Reshaping a nanobody against a bacterial nucleotidyltransferase domain

Our target is a bacterial polymerase beta nucleotidyltransferase domain-containing protein: MTPQHYPEDQLKADILSIAKKHFDLLTTKIFIFGSRATDKGDDRSDIDLGIESNPPISLDSLQKFKEELDNLNTLYTIDVVNFNQVSSEFNKVASQKKIYLN

Our starting binder is this nanobody: EVQLQESGGGLVQAGGSLRLSCAASGRTFSLITIGWFRQAPGKEREFVAEISWSSGSTYYADSVKGRFTISRDNAKNTVYLQMNSLKPEDTAVYYCAADALDVRRGLYWGQGTQVTVSS

Predicted complex (target, then binder):
Amino acid sequence: MTPQHYPEDQLKADILSIAKKHFDLLTTKIFIFGSRATDKGDDRSDIDLGIESNPPISLDSLQKFKEELDNLNTLYTIDVVNFNQVSSEFNKVASQKKIYLN
Amino acid sequence: EVQLQESGGGLVQAGGSLRLSCAASGRTFSLITIGWFRQAPGKEREFVAEISWSSGSTYYADSVKGRFTISRDNAKNTVYLQMNSLKPEDTAVYYCAADALDVRRGLYWGQGTQVTVSS
Repeated sequence: MTPQHYPEDQLKADILSIAKKHFDLLTTKIFIFGSRATDKGDDRSDIDLGIESNPPISLDSLQKFKEELDNLNTLYTIDVVNFNQVSSEFNKVASQKKIYLN
Repeated sequence: EVQLQESGGGLVQAGGSLRLSCAASGRTFSLITIGWFRQAPGKEREFVAEISWSSGSTYYADSVKGRFTISRDNAKNTVYLQMNSLKPEDTAVYYCAADALDVRRGLYWGQGTQVTVSS
């Protein structure tokens, strides 16, 4: 069965709905970064999501979030990166453009 | 592609101490966070502790704060869980788990090591 075509606004809403189950969205920001933040090309296999939170999210919350995202019926592969824990080198490159969902 | 191998489990008396090790191999440069979870028989898996690979920042579950210490040796690609003042309720299979840049679904997981605390 082919995955459904997924409107961008619906995908963002579903990501946020899932995030609310695992994070406090008052203290946790979720954003798109990488090629999708700058690229109008149609690579539907990869979306890079970043998470920034103070206090930092735990591995437990991250794992549960990733698992629920993987259950979405979408053509996109959604990669999740916890920006609080990445190296400063990675952060500098990846932070050039962020599109916040919340 | 990171592989995790736990060791150091065993039987220990209440009040005693034990140190678990988690050796990481493969694409260890992609590691973000390593931590420990545990699962007692008939219970859901629960978070224990984690350490940031790059910064060394730590975070602990409330049930183990002050008794357990997580640390790392980046030269050996190894994370340690020092468990002091052990209680029978700490009895569980302890799993090492890791987040990395290349993991898409959940986390990388080890096979687990049994810890049994006798009263």

Numbering runs sequentially along each chain, with no antibody scheme. No binding measurements enter here, and every structure and outcome is computed.

The site spans a target helix carrying L59, L62, Q63, K66 and D70, a strand around D79 and V81, and loops bearing S58 and Q85. The binder's CDR2 faces those loops, CDR3 reaches across helix and strand, and framework residues F37 and F47 meet the start of the helix. We compare each mutant with the parent sequence, meaning the best design so far.

We begin with A97D in CDR3, a far poorer predicted binder. The alanine only grazes target L59, and with aspartate the complex cannot be modelled reliably. Burying a charge beside that leucine is probably costly.

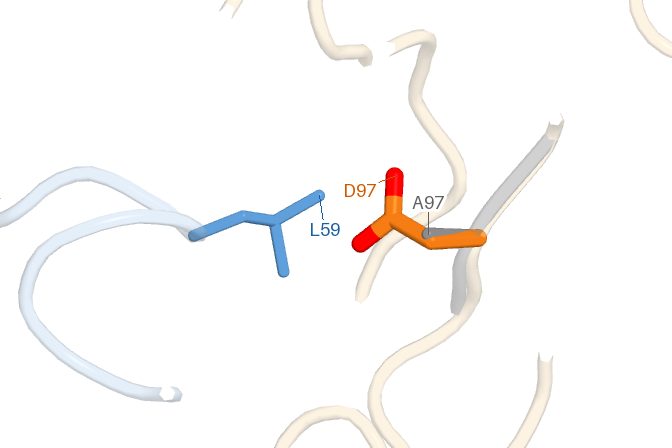
A97D is overlaid on the earlier pose near target L59, with the old side chain gray, the new one orange and the target blue. Only one of the repeated predictions is pictured each time, with dashes for its possible hydrogen bonds; a bond that most other predictions lack is treated as absent in the text.

G106A, also in CDR3, gives a poorer predicted binder. The glycine lies lightly against target K66, and adding a methyl group leaves the docking uncertain. The loop may need glycine's small size or backbone freedom.

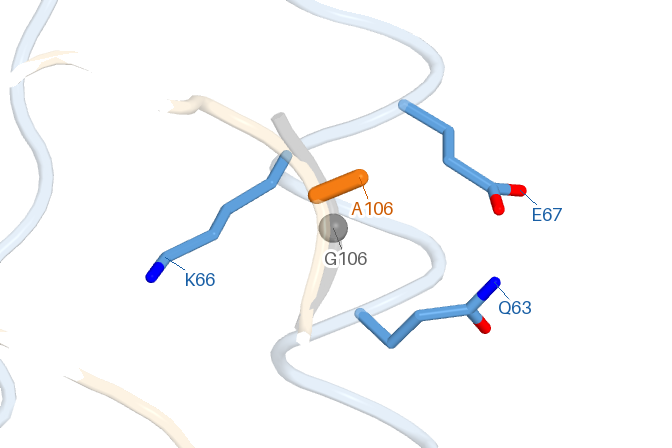
G106A is shown with target Q63, K66 and E67.

Next door, L107W makes a much poorer predicted binder. The leucine rests against target L59 and Q63, whereas the tryptophan mutant finds no dependable placement. Its double ring may be too large for this spot.

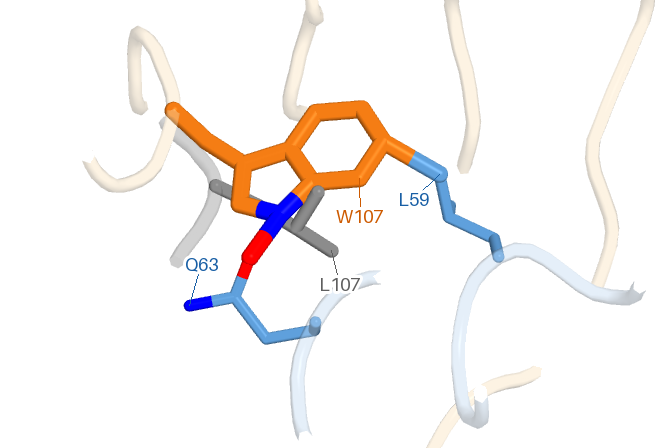
L107W is shown with target L59 and Q63.

Moving to CDR2, S52G is a better predicted binder. The serine's hydrogen bond to target Q85 disappears, as do the bond from binder S54 to that residue's backbone and the contact of binder R104 with target D79. However, binder S55 now bonds to Q85, so glycine may let the loop settle more comfortably. This mutant becomes the parent sequence.

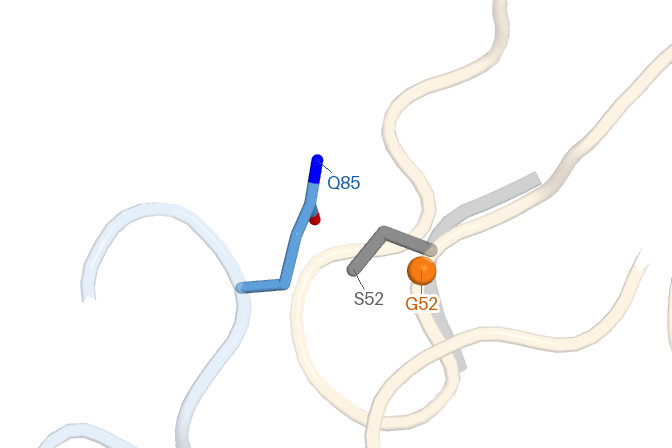
S52G is shown with target Q85.

At the same position, G52N yields a poorer predicted binder. Asparagine, like glycine, only brushes target Q85, and the bond from binder S55 is lost, although binder R104 gains a salt bridge to target D46. A side chain here seems to hinder its neighbours, so glycine stays.

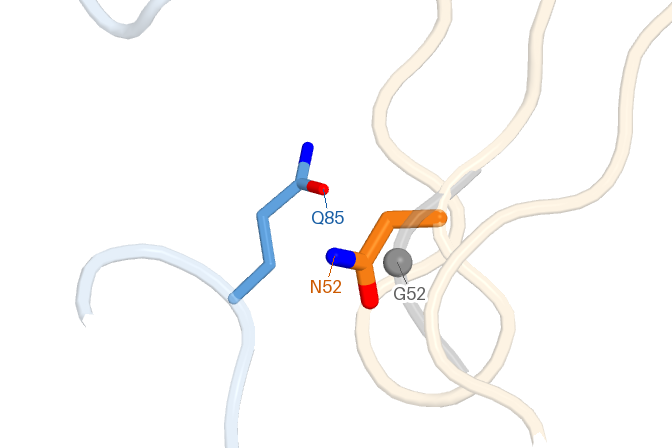
G52N is shown with target Q85.

With Y59Q in CDR2, we get a better predicted binder. The tyrosine leans on target S58, while glutamine hydrogen bonds to the backbone of target I57, suggesting that this loop edge suits a flexible polar partner. Elsewhere, binder S57 bonds to target Q85 and binder R104 pairs with target D46, while binder R105 loses its salt bridge to target D70. We carry Y59Q forward.

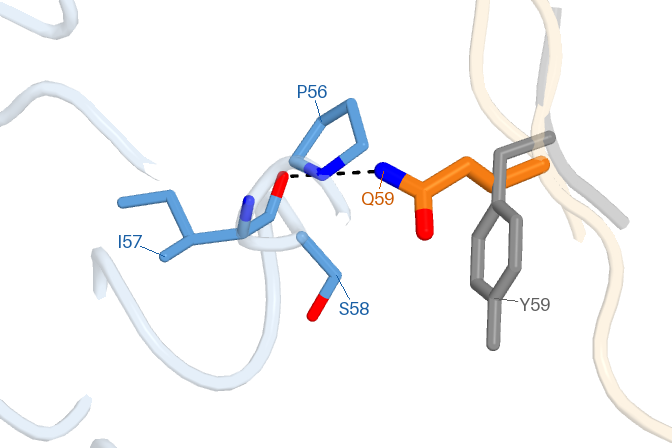
Y59Q is shown with target P56, I57 and S58.

L107F leaves predicted binding essentially unchanged. Phenylalanine keeps the leucine's contacts and extends to target L62 and K66. Binder R105 regains its salt bridge, while binder R104 slips off target T77. A single ring apparently fits, but wider contact brings no clear gain, and the parent sequence stands.

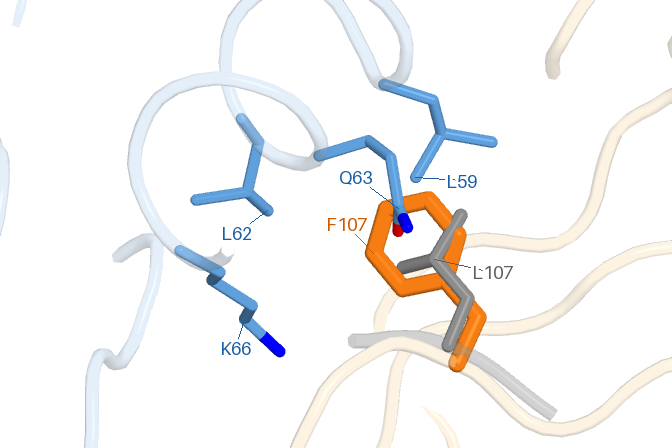
L107F is shown with target L59, L62, Q63 and K66.

Combining S54I, Q59Y, V103K and L107F produces a far poorer predicted binder, with no trustworthy complex. Q59Y gives up the backbone bond, S54I alters a contact with target S87, and V103K puts a positive charge near target K66. L107F is tolerated alone, but we cannot divide the blame further.

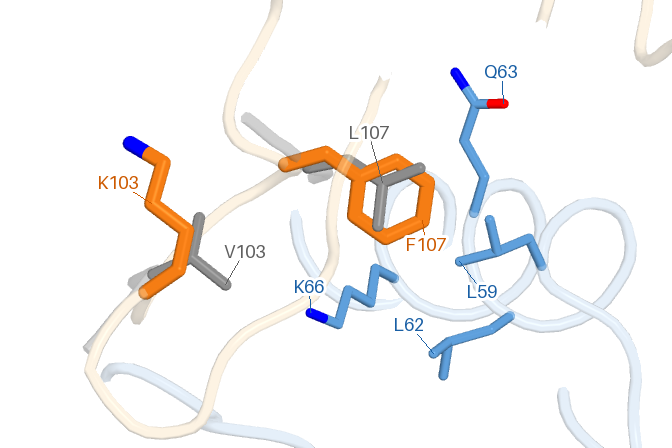
L107F and V103K are shown with target L59, L62, Q63 and K66.

The mutant with F29S, G52S, Q59Y and V103S is also a much poorer predicted binder. Position 29 makes no lasting target contact, and 103 still only skims target K66. Serine 52 bonds to target Q85 again, but binder S55 and S57 let go of it, and tyrosine 59 loses the backbone bond. Undoing both earlier gains plausibly explains much of the decline.

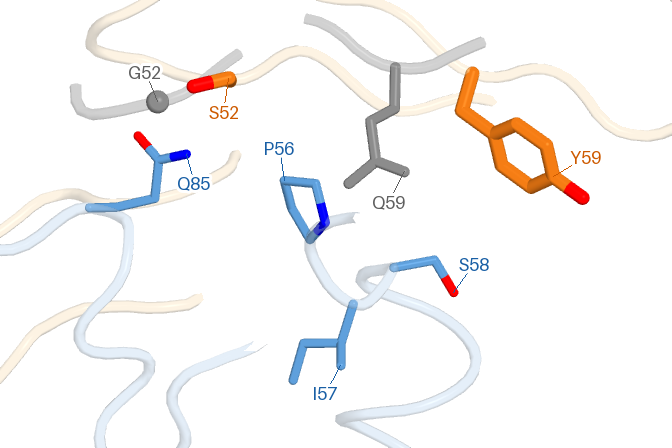
Q59Y and G52S are shown with target P56, I57, S58 and Q85.

Together, G52N, S54R, Q59Y and R104K give a far poorer predicted binder. Residue 104 trades target D46 and T77 for contact with D79 and a backbone bond to V80. Meanwhile, binder L101 leaves target V81, arginine 54 scarcely reaches target S87, and the CDR2 bonds to target Q85 and I57 vanish. Any of these shifts could contribute.

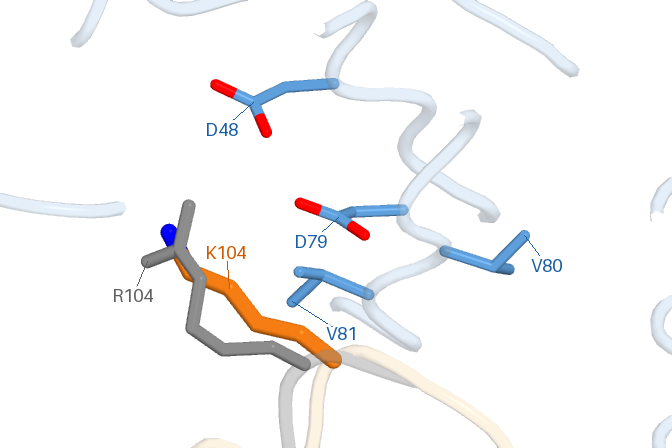
R104K is shown with target D48, D79, V80 and V81, with the old binder overlaid on the new pose.

R104K by itself is neither a better nor a poorer predicted binder. Arginine pairs with target D46 and bonds to T77, while lysine pairs with both D46 and D79. Either positive side chain seems to serve, which points to the other edits, or the combination, in the previous mutant. We keep the parent sequence.

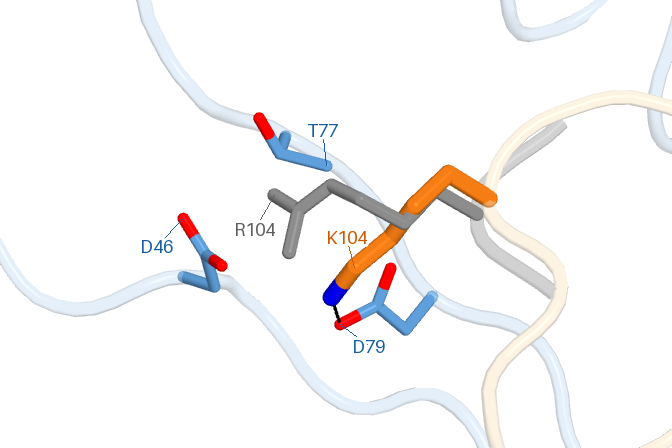
R104K is shown with target D46, T77 and D79.

E50P, in CDR2, is a far poorer predicted binder. The glutamate sits against target S58 and L59 and accepts a hydrogen bond from the L59 backbone, at the start of the helix. Proline cannot do that and may distort the binder's own strand, and no convincing complex emerges.

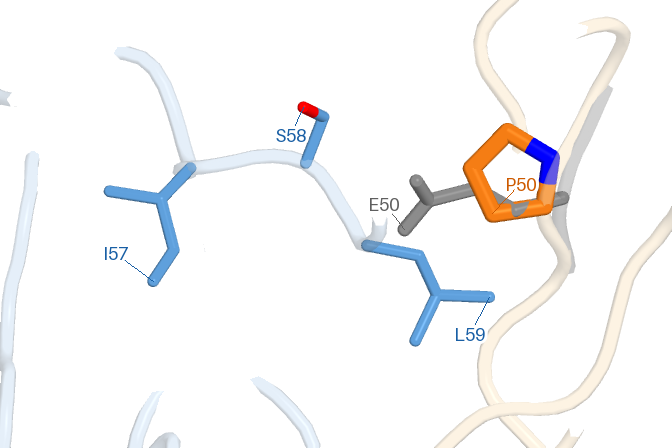
E50P is overlaid on the earlier pose near target I57, S58 and L59.

From L31I, G52S, S57G and Q59Y comes a much poorer predicted binder. Position 31 stays clear of the target. Serine 52 recovers target Q85, but binder residues 55 and 57 release it, binder S54 leaves target S87, and tyrosine 59 again forfeits the backbone bond. The shared reversions at 52 and 59 are likely contributors.

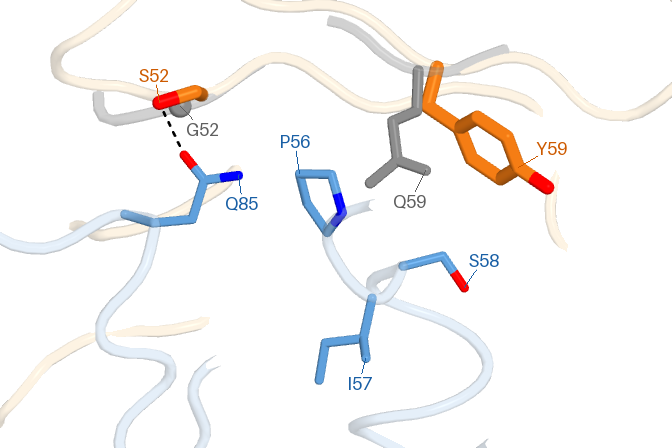
Q59Y and G52S are shown with target P56, I57, S58 and Q85.

G52F, S54I, G106N and L107Y make a far poorer predicted binder, whose position on the target is unresolved. All add bulk, and one replaces G106, whose backbone bonds to target K66 in the parent sequence. Crowding at either glycine would fit the single edits we have seen.

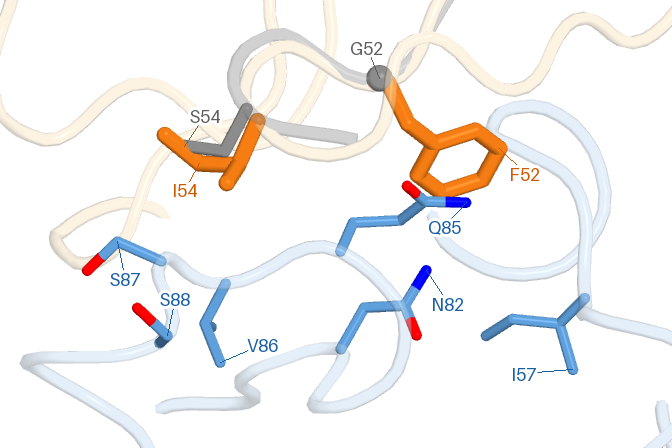
G52F and S54I are overlaid on the earlier pose near target N82, Q85, V86 and S87.

Now take V103S, R104H, R105Y and L107F, all in CDR3: this mutant is a better predicted binder. Serine 103 hydrogen bonds to target K66, which valine hardly reaches. Histidine 104 gives up target D46 but stays against T77, bonds to D79, and uses its backbone to engage K66. Tyrosine 105 extends arginine's contact with target D70 across L69, T77 and I78, and bonds to the I78 backbone. Phenylalanine 107 again spreads along the helix. Elsewhere, binder F47 gains target L59, while binder S57 loses its bond to Q85. The loop seems to fit more snugly between helix and strand, though no single edit can claim the credit. All four enter the parent sequence.

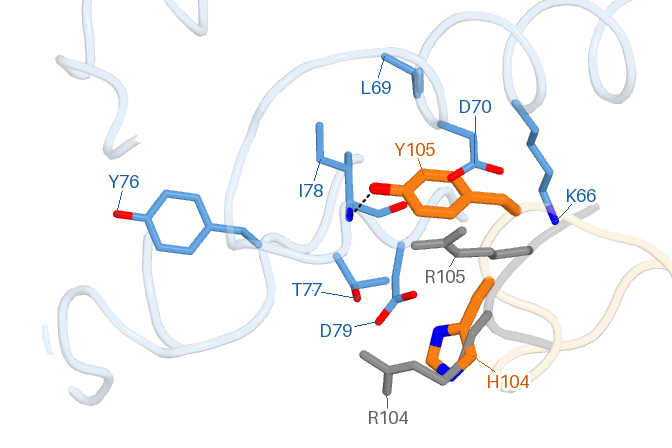
R105Y and R104H are shown with target K66, L69, D70, T77, I78 and D79.

S55V, Q59L, D99L and H104A add up to a far poorer predicted binder, without a reliable docking arrangement. These nonpolar side chains cannot reproduce the bonds to target Q85, I57 and D79, or the salt bridge from binder D99 to target K66. We cannot tell which loss matters most.

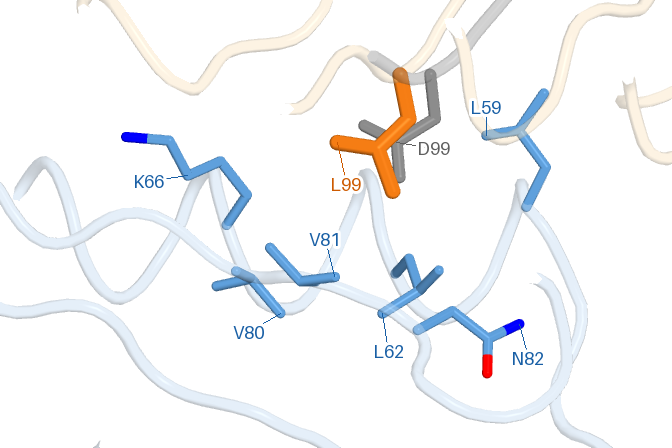
D99L is shown with target L59, L62, K66 and V81.

Y105K on its own is a poorer predicted binder. Lysine keeps target D70 and T77 and forms a salt bridge with D70, but abandons L69 and I78, including the backbone bond. Binder S57 and H104 pick up contacts without making up the difference. The ring and hydroxyl appear to be worth more here than a charge pair, so tyrosine stays.

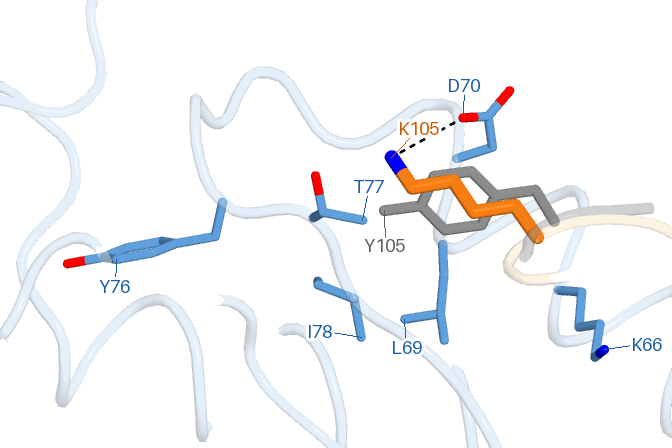
Y105K is shown with target L69, D70, T77 and I78.

With T33L, E50K, Q59K and F107L, we have a much poorer predicted binder and no credible complex. Binder residues 33, 50 and 107 all meet target L59 in the parent sequence, and the lysines replace side chains that bond to the target backbone. Reversing the charge at the start of the helix is one plausible cause.

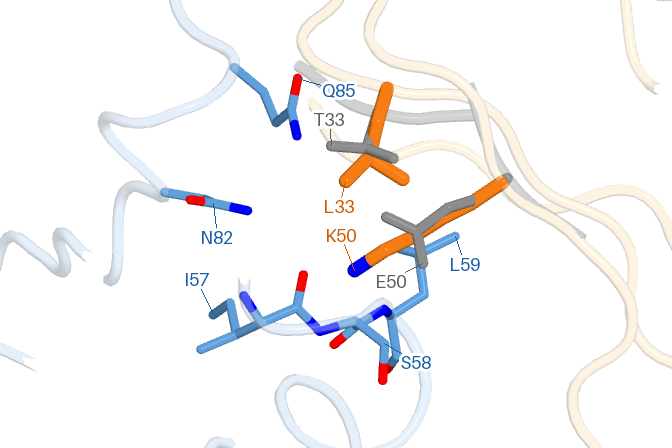
E50K and T33L are overlaid on the earlier pose near target I57, S58, L59 and Q85.

The set S55D, S57V, D99F and G106L gives a far poorer predicted binder, again with uncertain docking. It changes the serines beside target Q85, removes the salt bridge to target K66, and adds bulk where even alanine is unfavorable. These effects cannot be separated.

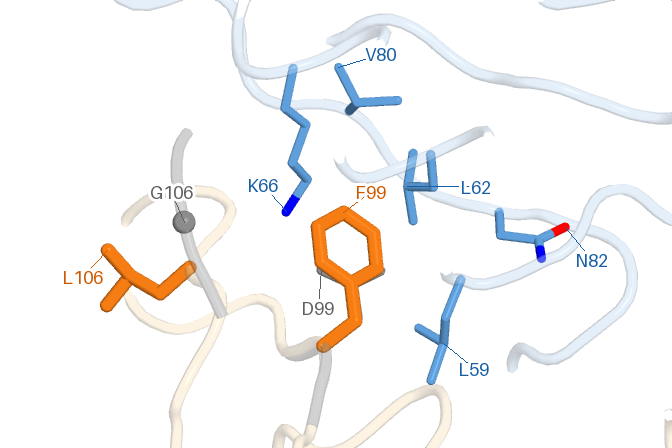
D99F and G106L are overlaid on the earlier pose near target L59, L62 and K66.

The best design therefore carries S52G, Y59Q, V103S, R104H, R105Y and L107F. It is a far better predicted binder than the start, with a confidently modelled interface: EVQLQESGGGLVQAGGSLRLSCAASGRTFSLITIGWFRQAPGKEREFVAEIGWSSGSTQYADSVKGRFTISRDNAKNTVYLQMNSLKPEDTAVYYCAADALDSHYGFYWGQGTQVTVSS

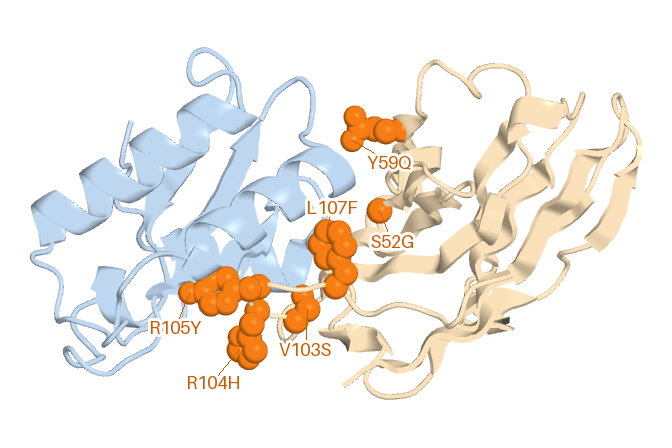
The final complex shows the target in pale blue, the binder in pale orange and the altered side chains as orange spheres.

So what does this target want? The predictions favor surrounding its L59 with binder T33, F37, F47 and a leucine or phenylalanine at 107, while binder E50 and Q59 satisfy the nearby target backbone. Beside target Q85, they favor glycine at binder 52, with S55 supplying the hydrogen bond.

Target K66 is met by binder D99, S103 and the backbone at 104 and 106, while binder L101 covers target V81 and F90, though several of these positions are never tested alone. Binder 104 accommodates a polar or positive side chain near target D79, and 105 does better with tyrosine than lysine between helix and strand.

The predictions discourage aspartate at binder 97, proline at 50, tryptophan at 107, replacing the glycines at 52 and 106, and stripping several polar contacts at once. Overall, they favor close fit and bonds to the target backbone over simply adding bulk or salt bridges.